# A nanobody against the protein of bacterial ribonuclease P

Our target was the protein component of bacterial ribonuclease P, the enzyme that trims the 5′ ends of precursor tRNAs. The site spanned several strands, the loops beside them and the edges of nearby helices.

The target sequence: MKRKFRLRKSTEFQRVRRYGSSFAHPLIVLLALPNEQEFSRFGIAAGRSLGNAVHRNRAKRLMRAALQPLFRHVAPGWDVLLIARKPLLGASFPQIQSALSELSTRAKILTNAR

The starting nanobody: QVKLQQSGGGLVQPGGSLRLSCAASESISSALRLGWYRQAPGNQRELVATITGGGKKNYADSVKGRFTISRDNAKNTVYLQMNNLEPGDTAVYYCNLIFQPSRNSLDNYWGQGTQVTVSS

Folding the sequences together gives this model.
């Protein structure tokens, strides 16, 4: 995923955390906020509660991999923040994919017009 | 549930103009963002123009200087004025309204789509 499609600065993460709509799943929290760009941007976070840097980086990699097939179906113009929850590290990859798909549908950020 | 009714599309020659309208069944004054998207056959839907609740307007690079988004809160309508149309502007145009009633919900409404065809 190209760098322009990523939330990178802490101020960008903080804006989505503060103003975004929050949708919770046991594995992932999704926050979504409309932006002023021609495209959507995605941020991925893993808190210290998940463990050391190896655990946090694994959680981030798993979420990035799960996001790949969904990326093109998200409507342009959204800032989306995905926060790994501790149970994610024990979940299968299909479970992580299902969680992300469910959250995206609940957040109504997909391009499906209905 | 908000219903969006689009109008104003059609066939136009290169260099021509069209004005798209999108009338909402409810007030748009509290909308977080209003916008226009377009989708040509075989392509992904792309953002054309947005206007925020605070009035800030943004445009795709391909339409800057030619298209203008505006809104009329009294009529619950958002507009897209399209000038100097080019064949590359041919697409189905969709209006989009986004509300955030609470921190745990988003209301994201799409219009039915309006065909715009730019052909000589």
């Amino acid at each position: 995923m190209k760098r322009k499609f990523r939330l990178r600065k802490s101020t960008e993460f903080q804006r989505v955390r503060r103003y975004g709509s929050s949708f919770a799943h046991p594995l992932i929290v999704l926050l979504a906020l409309p932006n002023e760009q021609e495209f959507s941007r995605f941020g991925i976070a893993a808190g210290r509660s998940l463990g050391n840097a190896v655990h946090r980086n694994r959680a981030k990699r798993l979420m990035r991999a799960a996001l790949q097939p969904l990326f093109r179906h998200v409507a342009p113009g959204w800032d989306v923040l995905l926060i790994a929850r501790k149970p994610l590290l024990g979940a299968s990859f299909p479970q992580i994919q299902s969680a992300l798909s469910e959250l995206s549908t609940r957040a109504k950020i997909l391009t499906n017009a209905r | 549930q908000v219903k969006l009714q689009q109008s104003g599309g059609g066939l136009v020659q290169p260099g021509g103009s069209l004005r798209l309208s999108c009338a909402a069944s409810e007030s748009i004054s509290s909308a977080l963002r209003l916008g226009w998207y377009r989708q040509a056959p075989g392509n992904q839907r792309e953002l054309v123009a947005t206007i925020t609740g605070g009035g800030k307007k943004n445009y795709a690079d391909s339409v800057k200087g030619r298209f203008t988004i505006s809104r009329d809160n009294a009529k619950n309508t958002v507009y897209l004025q399209m000038n100097n149309l080019e064949p590359g502007d041919t697409a189905v145009y969709y209006c989009n309204l986004i509300f955030q009633p609470s921190r745990n919900s988003l209301d994201n409404y799409w219009g039915q789509g309006t065909q715009v065809t730019v052909s000589s």

Numbering ran sequentially along each chain, not by an antibody scheme. Every structure and every shift in binding here came from computation, not from experiment.

At the start, the binder's CDR3 lay along target residues Arg17 to Phe23 and reached Trp78 and Lys108. CDR1 met the target around Pro34, CDR2 faced its Glu36, and the framework covered its Pro76. In each round, a script made replacements in the best design so far, which we'll call the baseline.

## 1. N58F+R103E

The predicted effect of N58F+R103E on binding was detrimental. Asn58 in CDR2 had rested against target Glu36, while Arg103 in CDR3 had hydrogen-bonded to the target backbone at Arg17, Arg18 and Gly20. The variant could not be placed reliably. Glutamate cannot donate such bonds, but neither replacement could be blamed alone.

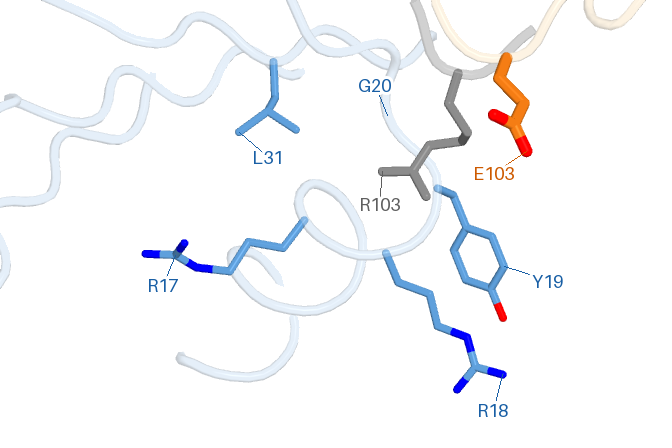
R103E laid onto the earlier pose, with the old side chain gray, the new one orange, and target Arg17, Arg18, Tyr19, Gly20 and Leu31 blue. Here and below, any dashes link polar atoms that lie close in one sampled model; the discussion ignores those that don't recur across predictions.

## 2. S105L

S105L was flagged as probably looser than the baseline in the prediction. Ser105 in CDR3 had bonded to target Ser21 through its backbone, and with leucine no dependable pose emerged. Leucine retains those backbone atoms, so its bulk may have disturbed the loop.

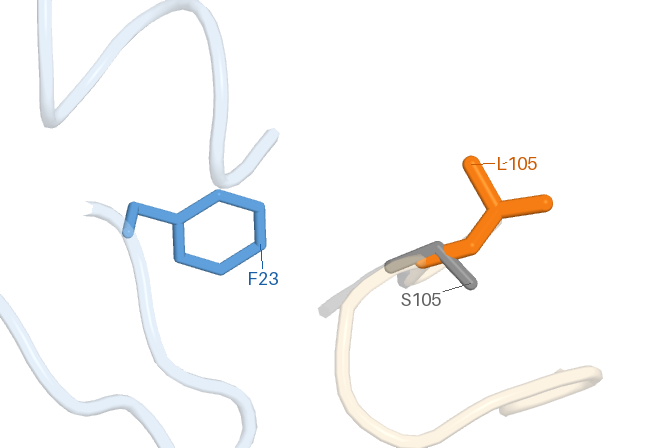
S105L beside target Phe23.

## 3. R33S

The R33S variant was expected to lose affinity. Arg33 in CDR1 had lain against target Pro34 and Gly77 and hydrogen-bonded to the backbone of Asn35 and Gly77. Serine was probably too short to span that distance, and the variant's placement was uncertain.

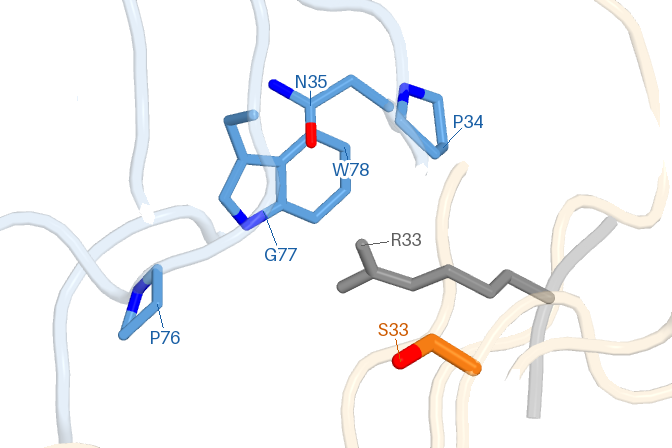
R33S near target Pro34, Asn35 and Gly77.

## 4. Q100D

Set against the baseline, Q100D was judged worse in predicted binding. Gln100 in CDR3 had hydrogen-bonded to target Ser21 and the backbone of Tyr19. Aspartate is shorter and lacks a side-chain donor, which may be why no clear arrangement was found.

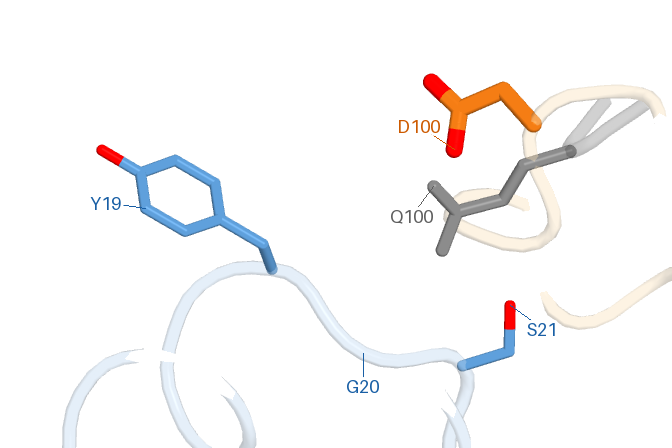
Q100D laid onto the earlier pose, beside target Tyr19, Gly20 and Ser21.

## 5. N104A

The computed effect of N104A was unfavorable. Asn104 in CDR3 had only grazed target Ser22 and Phe23, yet alanine left the complex without a reliable pose. Such light contacts did not explain the loss.

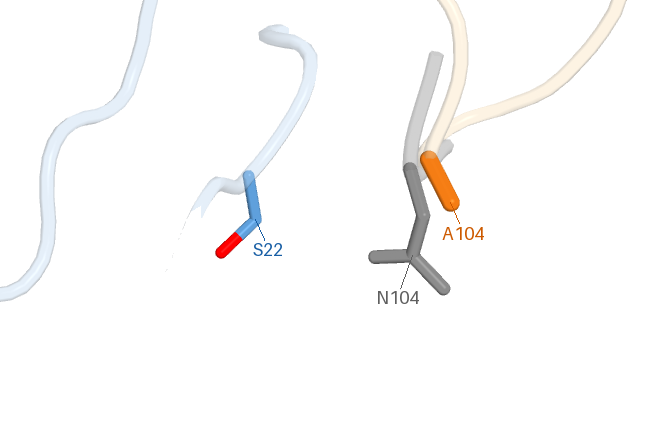
N104A beside target Ser22.

## 6. S30N

The prediction marked S30N as probably tighter, and it became the baseline. Neither serine nor asparagine at this CDR1 position kept a lasting contact with the target. Over in CDR3, Ser102 gained a backbone hydrogen bond to target Ser21, so any benefit was presumably indirect.

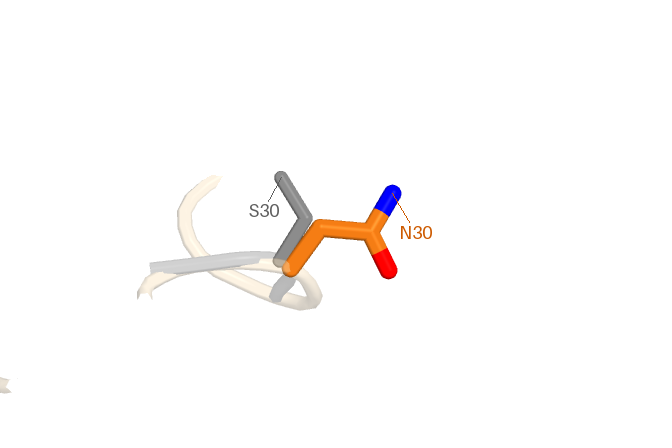
S30N, with no target residue close enough to draw.

## 7. Q100R+L106F

The Q100R+L106F variant was predicted to gain a great deal of affinity, and both replacements were carried forward. In CDR3, Arg100 kept glutamine's bonds to target Tyr19 and Ser21. Phe106 covered target Ser21, Phe23, Ala32 and Trp78, as leucine had, and also reached Pro34. A broad ring plausibly suited this largely nonpolar patch, though neither replacement was tested alone.

Elsewhere, binder Arg45 met target Thr111, and binder Asn58 and Arg103 gained hydrogen bonds to target Glu36 and Ser21, respectively. Some contacts disappeared, including binder Tyr37's bond to target Pro76 and binder Arg33's contact with target Pro34.

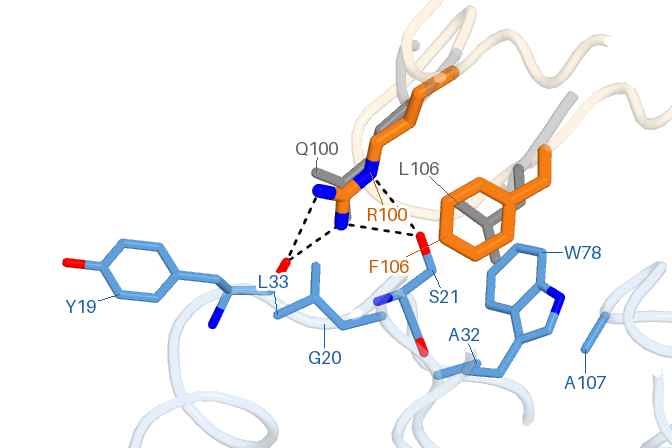
Q100R+L106F among target Tyr19, Ser21, Ala32 and Trp78.

## 8. N58S

Compared with this new baseline, N58S was judged worse in modelled binding. Asn58 in CDR2 had bonded to the backbone of target Glu36, whereas serine, probably too short, only brushed that residue. Framework Arg45 and Trp110 also lost their packing against target Thr111.

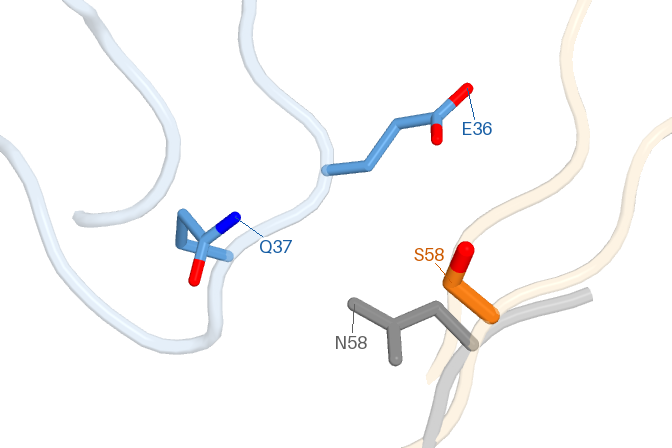
N58S beside target Glu36 and Gln37.

## 9. S105T

The predicted effect of S105T was strongly detrimental. By now Ser105 in CDR3 only skimmed target Ser21 and Phe23. Threonine skimmed Ser21 alone, and the binder's neighboring Asn104 stopped packing against target Ser22. As with leucine, a larger side chain may have distorted the loop.

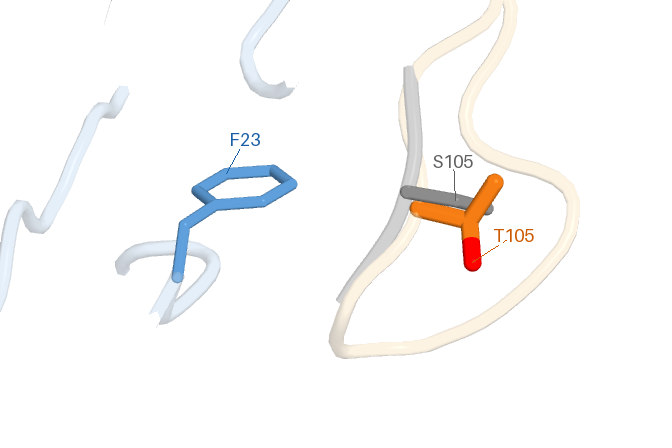
S105T beside target Phe23.

## 10. L32H

L32H was flagged as probably far looser in the prediction. Leu32 in CDR1 had sat against target Pro34, and histidine gave no trustworthy pose. A polar ring was perhaps a poor partner for proline's hydrocarbon surface.

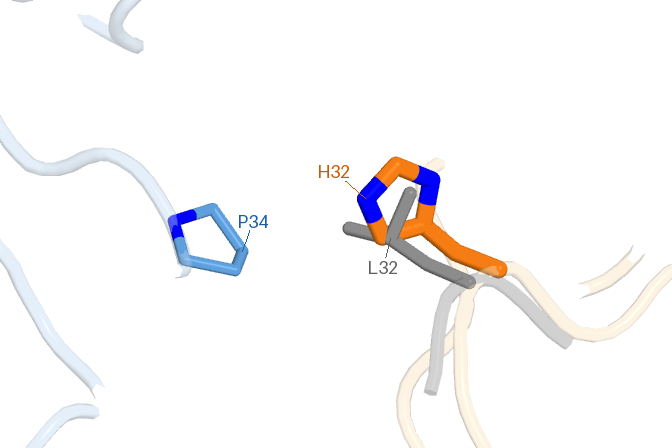
L32H beside target Pro34.

## 11. L32Q

The L32Q variant was expected to lose much of its affinity. Glutamine made only glancing contact with target Pro34, again suggesting that this spot favored a nonpolar partner. Framework Arg45 lost its bond to target Asn112, and framework Trp110 left target Ala75. A salt bridge formed between binder Asp107 and target Lys108, but evidently did not compensate.

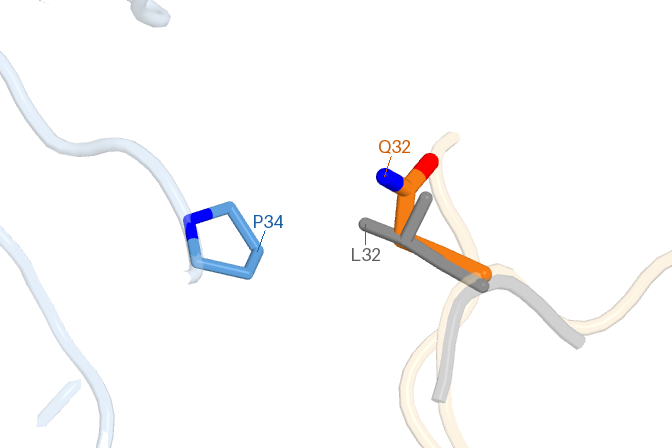
L32Q beside target Pro34.

## 12. D107S

Weighed against the baseline, D107S was judged far worse in computed binding. Asp107 in CDR3 had formed a salt bridge with target Lys108 at the start, but hardly touched it in this baseline. The serine variant could not be placed with confidence. The lost charge may have mattered, although that faint contact did not explain so large a drop.

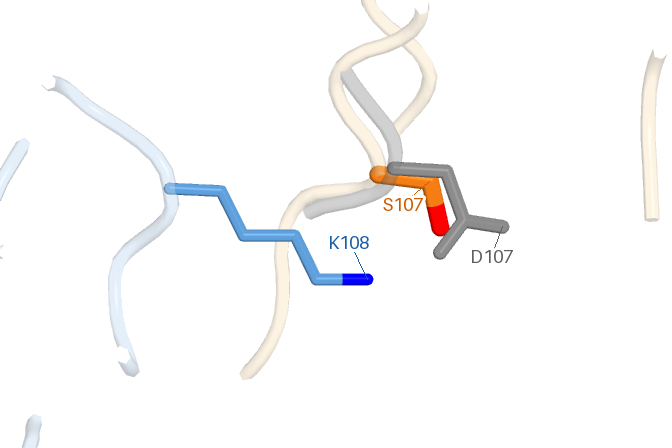
D107S beside target Lys108.

## 13. R33W

The modelled effect of R33W was severely detrimental. Arg33 in CDR1 had still bridged the target backbone at Asn35 and Gly77, and tryptophan yielded no settled pose. With both a small and a bulky substitute faring worse, arginine's reach and hydrogen-bond donors seemed to be what counted.

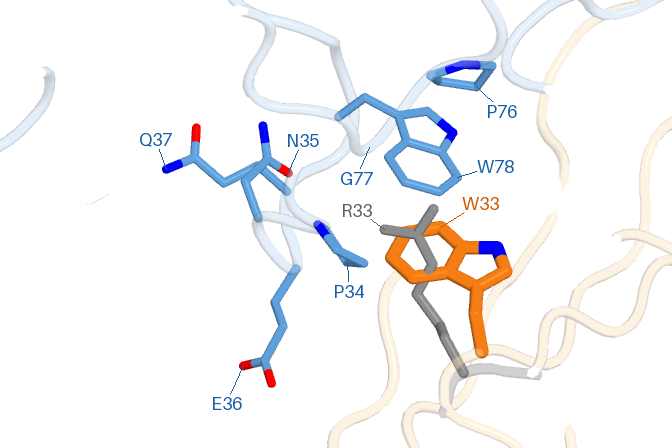
R33W near target Pro34, Asn35, Gly77 and Trp78.

## 14. N104S

The prediction marked N104S as probably much looser than the baseline. By this stage, Asn104 in CDR3 lay against target Ser22 and hydrogen-bonded to its backbone. Serine merely grazed target Ser21 and Phe23, presumably lacking the reach for that bond. Binder Asp107 regained its salt bridge to target Lys108, again without rescuing the variant.

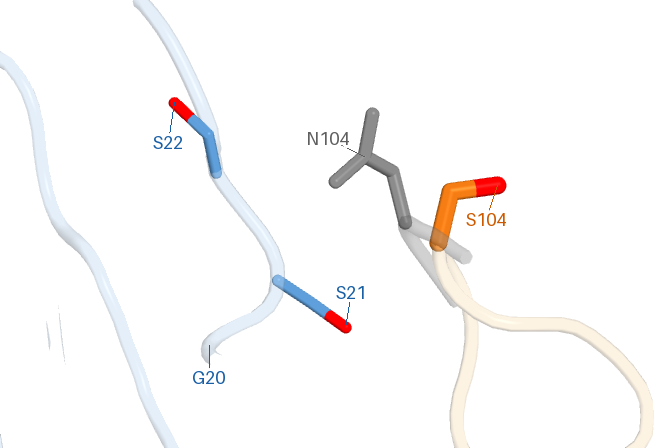
N104S beside target Gly20, Ser21 and Ser22.

## 15. I98L

The I98L variant was predicted to gain affinity, and it became the baseline. Ile98 in CDR3 had leaned on target Trp78, while leucine reached both Trp78 and Pro34. Binder Phe106 also gained packing and a backbone hydrogen bond with target Lys108. The side chain's size was unchanged, so moving its branch point probably improved the fit.

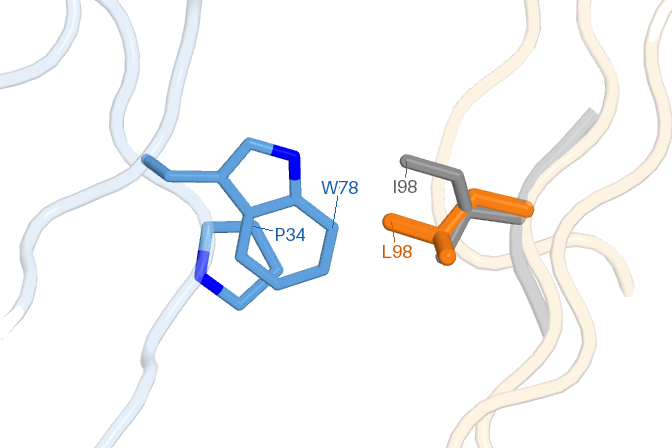
I98L beside target Pro34 and Trp78.

## 16. K56R

Next to the baseline, K56R was judged about equivalent in predicted binding, and it was not kept. Lys56 in CDR2 had packed against target Glu36 and formed a salt bridge with it. Arginine retained only the bridge, suggesting that charge mattered more than shape here.

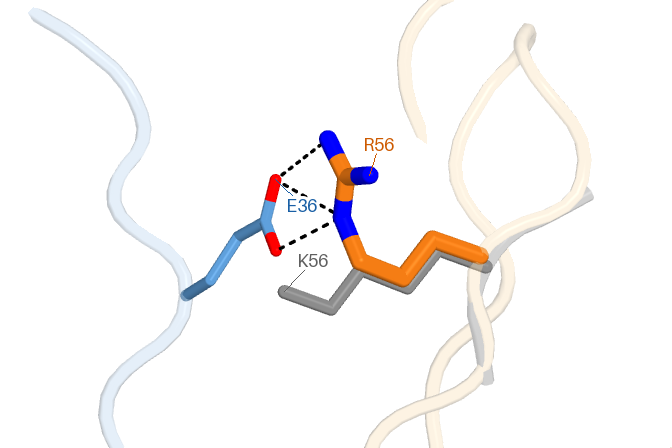
K56R beside target Glu36.

## 17. N104G

The computed effect of N104G was strongly detrimental. Glycine removed the CDR3 side chain that had held target Ser22, and no convincing pose remained. Added flexibility may have contributed, but the losses with alanine and serine also pointed to the missing amide.

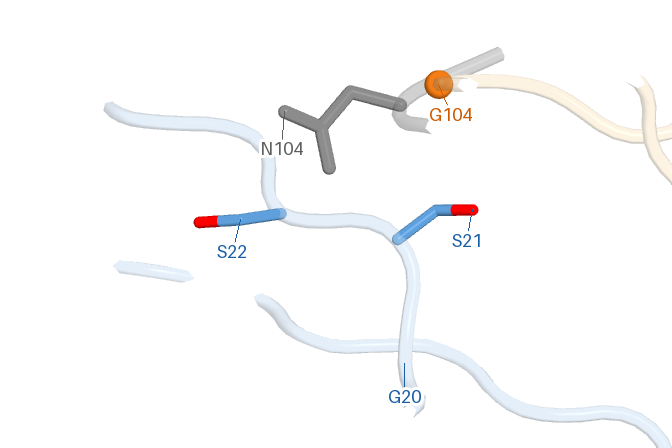
N104G beside target Gly20, Ser21 and Ser22.

## What the predictions favored

The best design was S30N+I98L+Q100R+L106F. It was predicted to bind far better than the starting nanobody, with a confidently modelled interface.

Its sequence: QVKLQQSGGGLVQPGGSLRLSCAASESISNALRLGWYRQAPGNQRELVATITGGGKKNYADSVKGRFTISRDNAKNTVYLQMNNLEPGDTAVYYCNLLFRPSRNSFDNYWGQGTQVTVSS

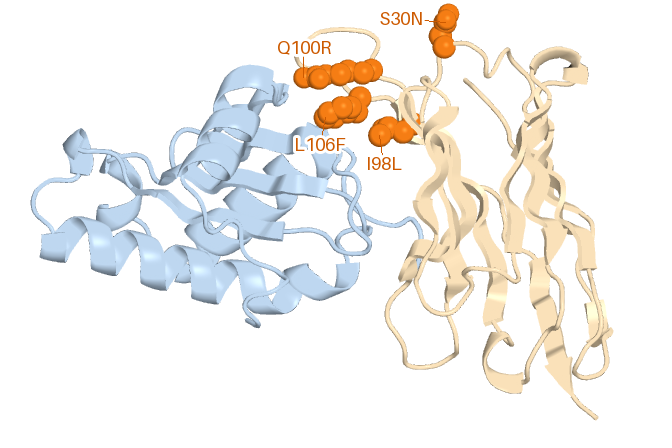
The whole final complex, with the target pale blue, the binder pale orange and the changed side chains as orange spheres.

So what did this target want? On its patch of Phe23, Ala32, Pro34 and Trp78, the predictions favored well-fitted nonpolar side chains: binder Leu32, Leu98 and Phe106, the last tested only together with Arg100.

Around that patch, they favored hydrogen-bond donors long enough to reach the target's backbone. Binder Arg33 served target Asn35 and Gly77, while binder Arg100, Arg103 and Asn104 served the stretch from Arg18 to Ser22. Either lysine or arginine at binder position 56 suited target Glu36. The predictions also favored asparagine at binder positions 30 and 58 and aspartate at 107, and framework Tyr37, Arg45, Leu47 and Trp110 supplied contacts that no replacement tested.

They argued against polar residues at binder position 32, against shortening the donors or trading Arg33 for aromatic bulk, and against enlarging Ser105. Even CDR3 residues that scarcely met the target were not free to change.